The target was virginiamycin B lyase from an unclassified Streptomyces, possibly just one domain of it, and the binder was a 125-residue nanobody.

Target sequence: MSDTPAVQEFAVADRDAGTYGITTGPDGALWLTFVHGGRIRRLTVDGGLTEYPLDSPSCRPAVIAPGPDGALWVTLETGAVARVAP

Starting design: EVQLVESGGGLVQPGGSLRLSCAASGVTDYIIMMGWFRQAPGKGREFVATHTSIGNIGRTNYADSVKGRFTISRDNAGNSVYLQMNSLRAEDTAVYYCLFATLDSSSGATIRIYWGQGTQVTVSS

Folding the sequences together gives this model.
Amino acid sequence: MSDTPAVQEFAVADRDAGTYGITTGPDGALWLTFVHGGRIRRLTVDGGLTEYPLDSPSCRPAVIAPGPDGALWVTLETGAVARVAP
Amino acid sequence: EVQLVESGGGLVQPGGSLRLSCAASGVTDYIIMMGWFRQAPGKGREFVATHTSIGNIGRTNYADSVKGRFTISRDNAGNSVYLQMNSLRAEDTAVYYCLFATLDSSSGATIRIYWGQGTQVTVSS
Repeated sequence: MSDTPAVQEFAVADRDAGTYGITTGPDGALWLTFVHGGRIRRLTVDGGLTEYPLDSPSCRPAVIAPGPDGALWVTLETGAVARVAP
Repeated sequence: EVQLVESGGGLVQPGGSLRLSCAASGVTDYIIMMGWFRQAPGKGREFVATHTSIGNIGRTNYADSVKGRFTISRDNAGNSVYLQMNSLRAEDTAVYYCLFATLDSSSGATIRIYWGQGTQVTVSS
């Protein structure tokens, strides 16, 4: 028996910063960037929320997308690109 | 009120094809993802395929086990998503669930995930 409700809500945070980049990873989880918070978060469809740290304290992550090597690549408004292994 | 209606499942022989459809109604927030997950008996739900949208940019993603055999597509005029399944194998047997995810346009801080009721796909000789 499936216990999954028809709809679930998940607070992914960083109101006003706002959620900018969104993509899915190789397991179907959502990957989110938050410009003001300098954060990347992974939301599984079951509601598991995990934060992935960035190396620079002044990062402003923007576009996130899967790359050819299976990792996720994130542009930073500081001019750099970060690679996040799932 | 959001509703999702899946169709297209059934019984098919190995090597056969099926096309799954999922139509959404009542969606008022921005749809950021449409996709398919599946659940075989005694196992957890497994990612199959997704289509994500940010602005006017869409991307597709597939589980490794279905790449080259399954194709996800979207109705440009509406809130429907499709899964074309070719070269079906016994291990593809599962209940297939369509899934929509929305981002709350007022806050940008809440994601809602909507699941369909499931459609059975059985691959058996």

All structures and effects on binding described here came from a prediction model, and none from a laboratory test. Residues are numbered sequentially along each chain, not by an antibody scheme.

In the starting design, CDR3 ran alongside a target strand. The backbones of binder A109, I111 and I113 hydrogen-bonded to those of target V12, F10 and Q8, and binder R112 formed a salt bridge with target E9. CDR1, CDR2 and part of the framework covered the target's I22 to G28 stretch, where binder T50 and N61 hydrogen-bonded to target T24. Each step mutated the best design so far, called the parent.

## Step 1: I111T

Binder I111 paired its backbone with target F10 and set its side chain among target V12, L30, L32 and L43. I111T was likely a major setback, and the model could no longer place the binder with confidence. Threonine keeps the branched shape but is smaller and carries a hydroxyl, which probably suited this hydrophobic cluster poorly. The starting design remained the parent.

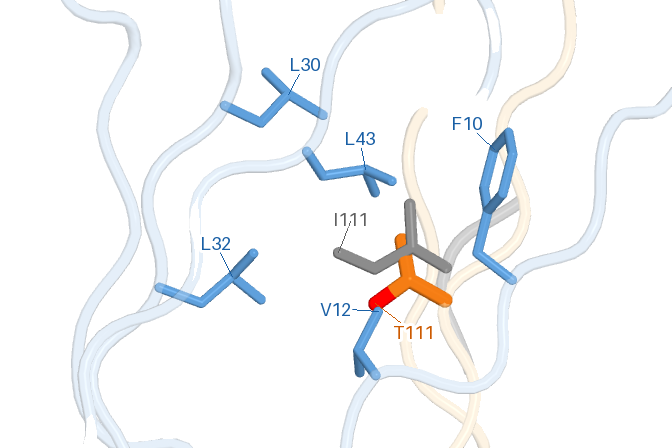
I111T beside target F10, V12, L30, L32 and L43, with the old side chain gray, the new one orange and target residues blue. The close-ups each come from a single predicted structure, whose polar contacts are dashed; the text follows the consensus of the predictions, so the two can differ.

## Step 2: I32L

Binder I32, in CDR1, rested against target I22. Due to I32L, the predicted interaction was undermined. Leucine still reached I22, and binder W115 gained a hydrogen bond to target Q8, but binder F47 lost target P26 and D27, and binder N61 lost its bond to the backbone of target G25. Moving the side chain's branch point may have shifted how the framework sat. The mutation was dropped.

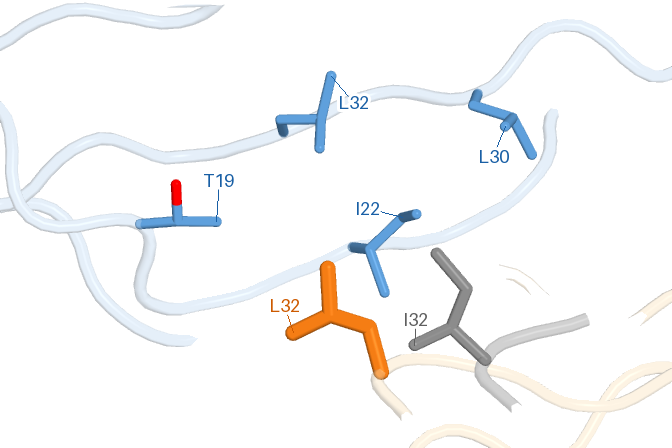
I32L with target T19, I22, L30 and L32.

## Step 3: T52S, I111V, I113P

Binder T52 touched target T23, I111 occupied the hydrophobic cluster, and I113 paired with target Q8 while contacting F10 and V45. Predicted affinity following T52S, I111V and I113P turned out far lower, with no reliable binding pose. Proline lacks the backbone NH used in strand pairing, and the other two mutations shortened contacting side chains. Any of them could have contributed, and none was kept.

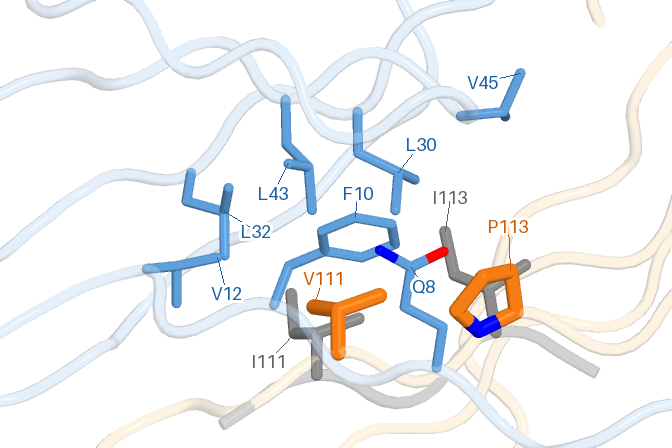
I111V and I113P with target Q8, F10, V12, L30, L32, L43 and V45.

## Step 4: A101Q, A109G, Y114F

Binder A101 grazed target L30, A109 paired with target V12 and touched A13, and Y114 lay against target V7. Together, A101Q, A109G and Y114F were likely a severe setback, leaving the binder's position uncertain. Glutamine may have crowded a nonpolar spot, or glycine loosened the paired strand, but these effects could not be separated from the loss of the tyrosine hydroxyl. The parent stood.

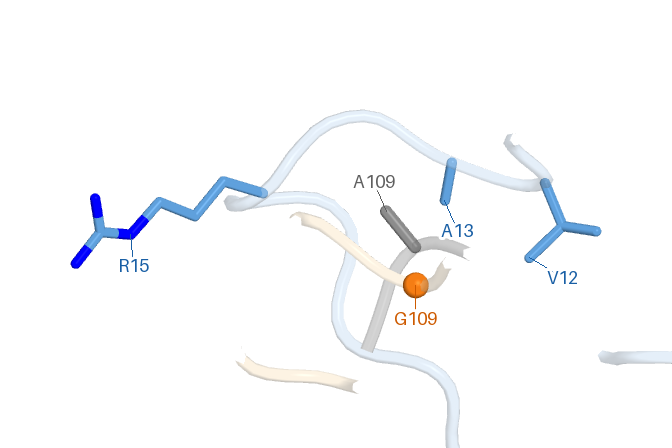
A109G with target V12, A13 and R15.

## Step 5: G55R

Binder G55, in CDR2, made no consistent contact with the target. Due to G55R, the modelled interaction was reinforced. Arginine lay against target Y20 and hydrogen-bonded to the backbone of T19 and Y20. Its length and hydrogen-bond donors probably let it use a surface that glycine could not reach. This variant became the parent.

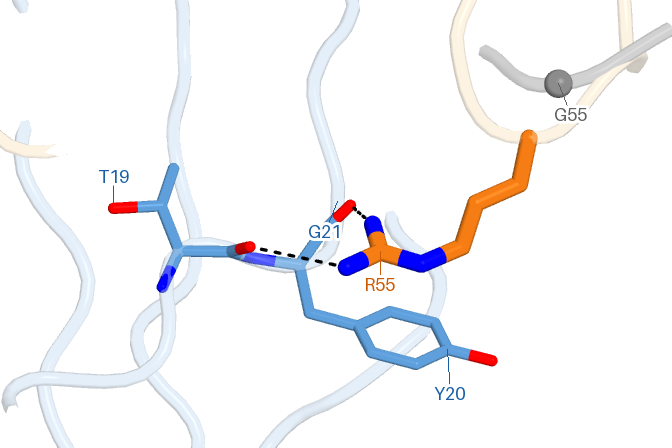
G55R with target T19, Y20 and G21.

## Step 6: L103P, I111K

Binder L103 leaned on target T19, and I111 sat among target V12, L30, L32 and L43. Computed affinity following L103P and I111K fell sharply, and no dependable pose emerged. Burying a lysine charge in that cluster would be costly, although the proline could also have distorted CDR3. Both were discarded.

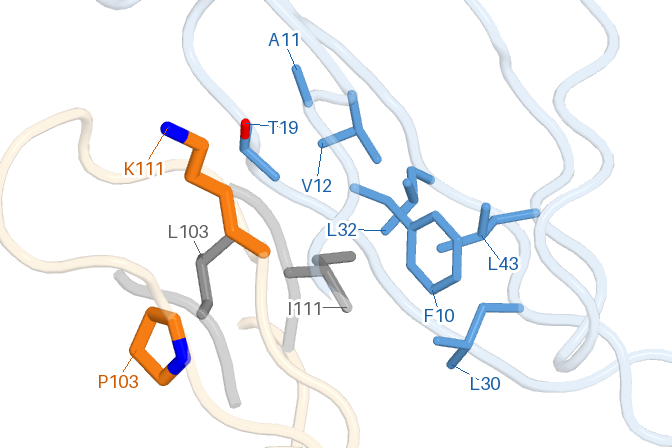
I111K and L103P, laid onto the parent's pose, with target F10, V12, T19, L30, L32 and L43.

## Step 7: I54F, A109V, I113F

Binder I54 touched target I22, A109 made backbone bonds with target V12 and A13, and I113 paired with target Q8 and contacted F10 and V45. The combination of I54F, A109V and I113F was likely an improvement.

Binder F54 spread across target T19, Y20 and I22, while F113 kept the old contacts and added target L30 and L43. Binder V109 retained the bond to target V12, lost the one to A13, and lay against A13 and D14. Binder S107 lost its hold on target R15. Larger nonpolar side chains plausibly covered more of the surface, though no single one could be credited. All three were carried forward.

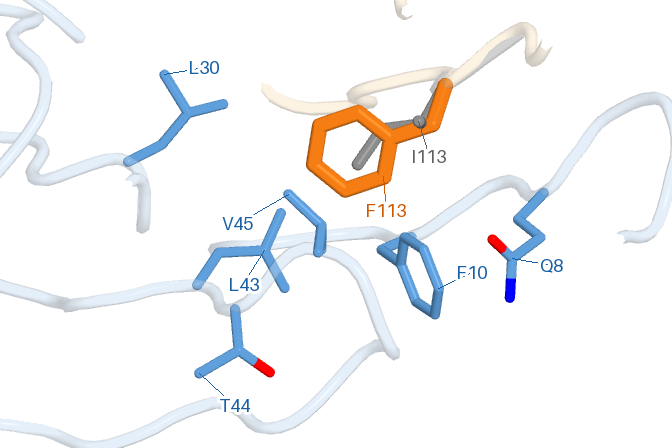
I113F with target Q8, F10, L30, L43, T44 and V45.

## Step 8: V109L

Binder V109 paired with target V12 and touched A13 and D14. Due to V109L, the predicted interaction was weakened. Leucine added a backbone bond to target A13 and reached F34, but it left D14, and binder G108 lost its backbone bond to target T19. Valine's greater preference for strands may have mattered, though the contacts gave no clear explanation. V109 stayed.

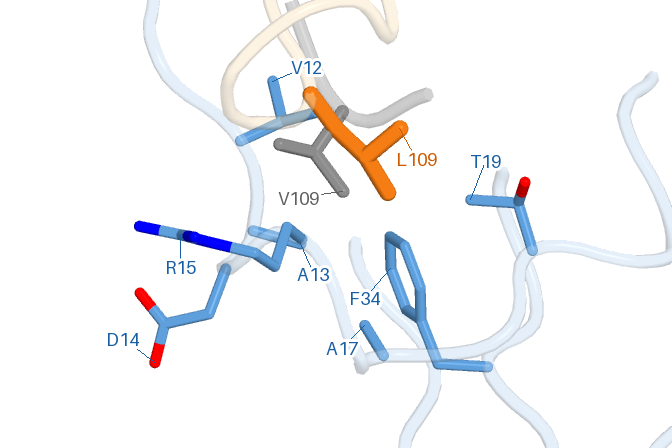
V109L with target V12, A13, D14, R15, T19 and F34.

## Step 9: T52F, F113S, Y114N

Binder T52 touched target T23, F113 covered target F10, L30, L43 and V45, and Y114 rested on target V7. Predicted affinity following T52F, F113S and Y114N turned out much lower.

Binder S113 kept the pairing with target Q8 and bonded to the backbone of V45, but gave up the hydrophobic contacts, and N114 only brushed target A6 and V7. Binder F52 spread over target I22, T23, T24 and L30, while T50 lost its bond to target T24 and the framework loosened around P26 and G28. Both the stripped CDR3 surface and crowding near T24 were plausible causes. The parent was retained.

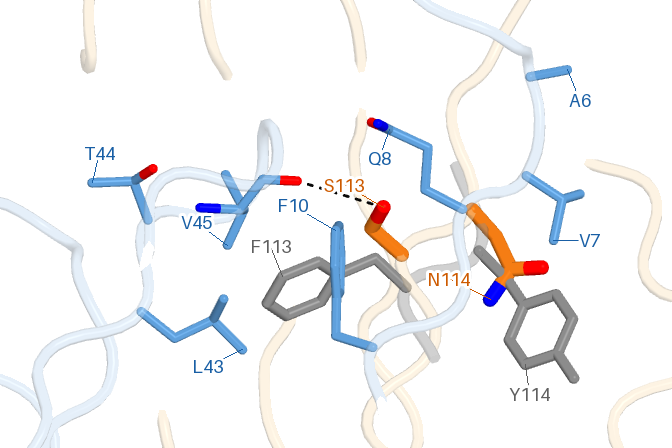
F113S and Y114N with target V7, Q8, F10, L43 and V45.

## Step 10: S105T

Binder S105, in CDR3, had no lasting target contact. S105T was likely a wash. Threonine only skimmed target R15, and small gains and losses elsewhere, mostly around binder G108 and V109, seemed to cancel. An extra methyl group at the rim apparently mattered little, and it was not kept.

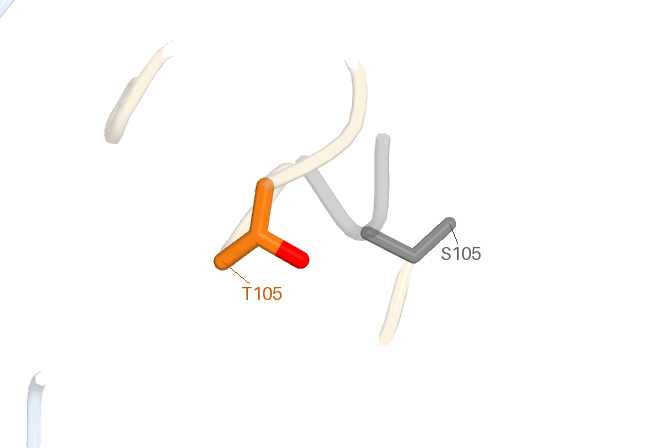
S105T, with the parent laid onto the new pose and no target residue near enough to draw.

## Step 11: S106R, S107D, R112Y

Binder S106 and S107 grazed target R15, and R112 formed the salt bridge with target E9. After S106R, S107D and R112Y, the modelled interaction was essentially undisturbed. Binder R106 made a backbone bond to target R15, D107 settled against the same residue, and Y112 still touched E9 without the charge pairing. Either the salt bridge was worth little or the new contacts offset its loss. The parent did not change.

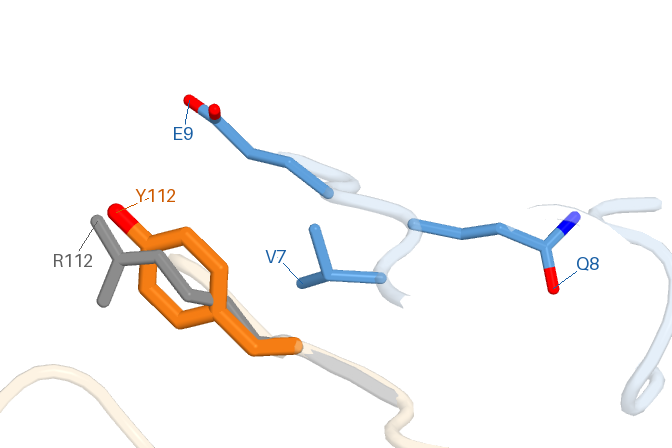
R112Y with target V7, Q8 and E9.

## Step 12: Y30E, S107E

Binder Y30, in CDR1, had no stable target contact, and S107 was at the very edge of target R15. Predicted affinity following Y30E and S107E turned out higher.

Neither glutamate made a firm contact. Elsewhere, binder I32 gained target L30, F54 gained G21 and V109 gained V12, while the G108 bond to target T19 and the V109 contact with target D14 disappeared. Similar shifts had brought no benefit in step 10, so the contacts did not explain the result. Attraction between binder E107 and target R15 was possible, but no salt bridge appeared. Both mutations entered the parent.

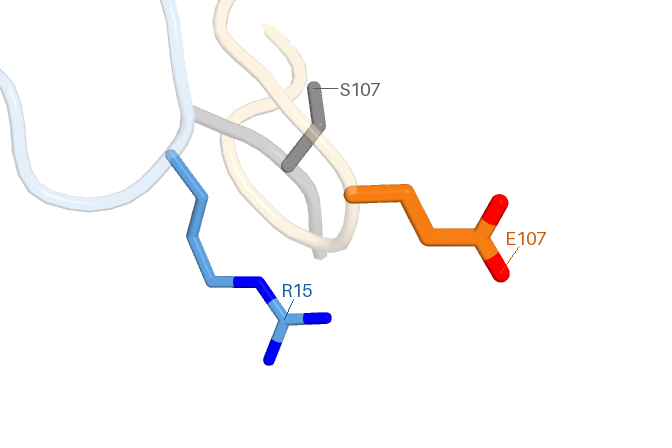
S107E near target R15, with the earlier binder laid onto the new pose.

## Step 13: L99T

Binder L99, at the base of CDR3, touched target V45. L99T was likely neutral. Threonine lost that contact, and binder M33 slipped off target T24. Binder F37, F113 and W115 also covered target V45, which may have made the leucine dispensable. With nothing gained, L99 stayed.

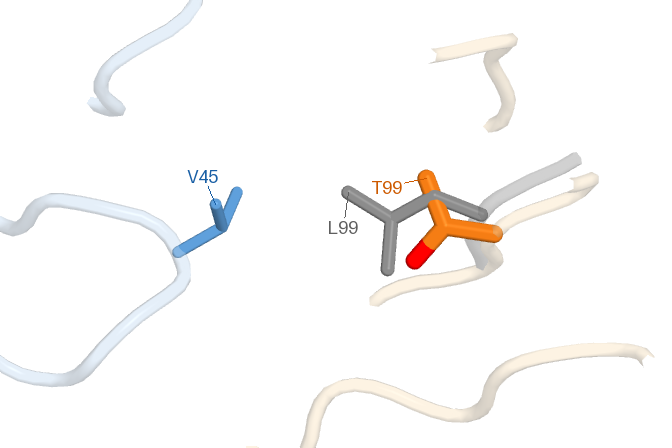
L99T with target V45.

## Step 14: T52N, R59S

Binder T52 lay against target T23, and R59 against target A65. Due to T52N and R59S, the predicted interaction was undermined. Binder N52 hydrogen-bonded to target T23 and T24, and S59 touched P66. However, binder T50 lost its bond to T24, M33 lost its contact there, and I32 left target L30. The asparagine may have displaced existing partners of T24, though the loss of the arginine could also have counted. Neither was kept.

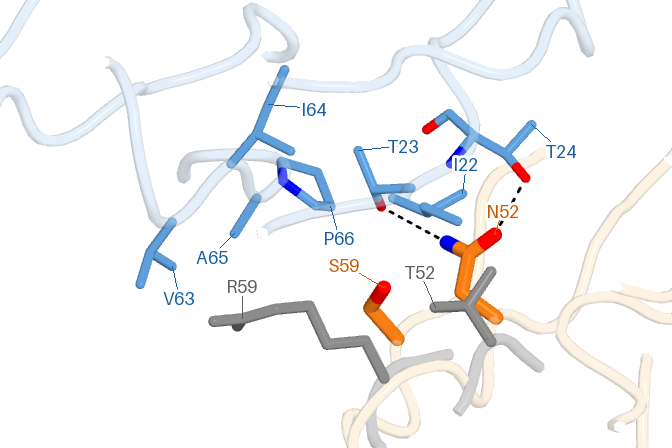
T52N and R59S with target T23, T24, A65 and P66.

## Step 15: T52H

Binder T52, touching target T23, was now mutated alone. Computed affinity following T52H turned out lower. Histidine hydrogen-bonded to target T23 and T24 and to the backbone of I22 and T24, yet binder N61 lost its bond to target G25, and R59 moved from target A65 to P66. As with phenylalanine and asparagine, a larger residue here coincided with disruption of nearby bonds, suggesting limited room. T52 was retained.

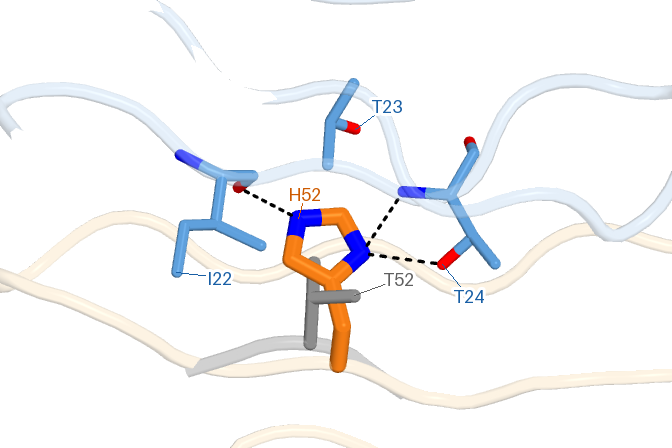
T52H with target I22, T23 and T24.

## Step 16: I111F

Binder I111 still paired with target F10 and contacted V12, L30, L32 and L43. I111F was likely a setback. Phenylalanine kept all of these and reached target I22, but binder M33 lost target T24 and F54 lost target G21. The ring suited the cluster chemically, but may have been bulky enough to nudge neighbouring loops away. It was dropped.

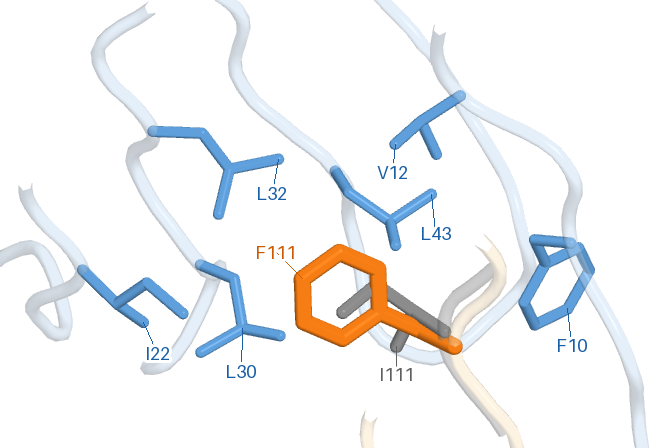
I111F with target F10, V12, I22, L30, L32 and L43.

## Step 17: F54L, I111L

Binder F54 covered target T19 through I22, and I111 filled the hydrophobic cluster. Due to F54L and I111L, the modelled interaction was weakened. Binder L54 no longer reached target T19, and L111 kept its backbone pairing but lost target V12 and L32. Contacts around target T24 also rearranged, with binder N61 losing its bond to that residue's backbone. Poorer shape matching at either position could have been responsible, and the parent stood.

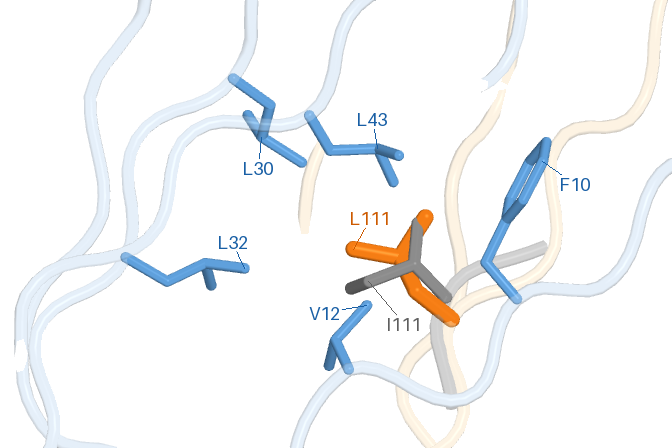
I111L with target F10, V12, L30, L32 and L43.

## The resulting design

The best design was the one from step 12, carrying Y30E, I54F, G55R, S107E, A109V and I113F. It was predicted to bind far better than the start, with a confidently modelled interface.

Final design: EVQLVESGGGLVQPGGSLRLSCAASGVTDEIIMMGWFRQAPGKGREFVATHTSFRNIGRTNYADSVKGRFTISRDNAGNSVYLQMNSLRAEDTAVYYCLFATLDSSEGVTIRFYWGQGTQVTVSS

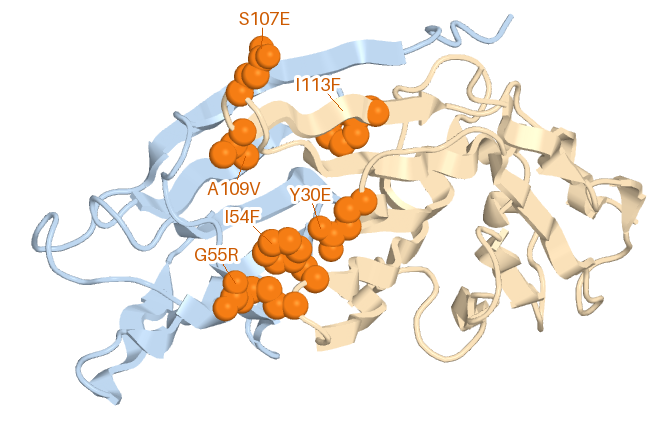
The whole final complex, with the target pale blue, the binder pale orange and the side chains that differ from the start as orange spheres.

## What the target wanted

The predictions favored a CDR3 strand paired with target Q8, F10 and V12, with hydrophobic side chains at binder 109, 111 and 113. Isoleucine fitted best at 111, among target V12, L30, L32 and L43. Threonine and phenylalanine each did worse alone, as did combinations containing valine, leucine or lysine. Valine was preferred to leucine at 109, and phenylalanine at 113, against target F10, L43 and V45, belonged to an improving set.

On target T19 to I22, the predictions favored arginine at binder 55 and isoleucine over leucine at 32, with more qualified support for phenylalanine at 54. Near target T24, they favored keeping threonine at binder 52 and preserving the hydrogen bonds from T50 and N61. Binder 99 and 105 tolerated threonine, and 106, 107 and 112 tolerated a joint change. The glutamates at 30 and 107 helped as a pair for unclear reasons.

The predictions argued against polar or charged residues facing the hydrophobic cluster and against extra bulk at binder 52 or 111. Proline and glycine in the paired strand also looked risky, although they were only tried alongside other mutations. New contacts were a poor guide to predicted binding when they came at the expense of established ones nearby.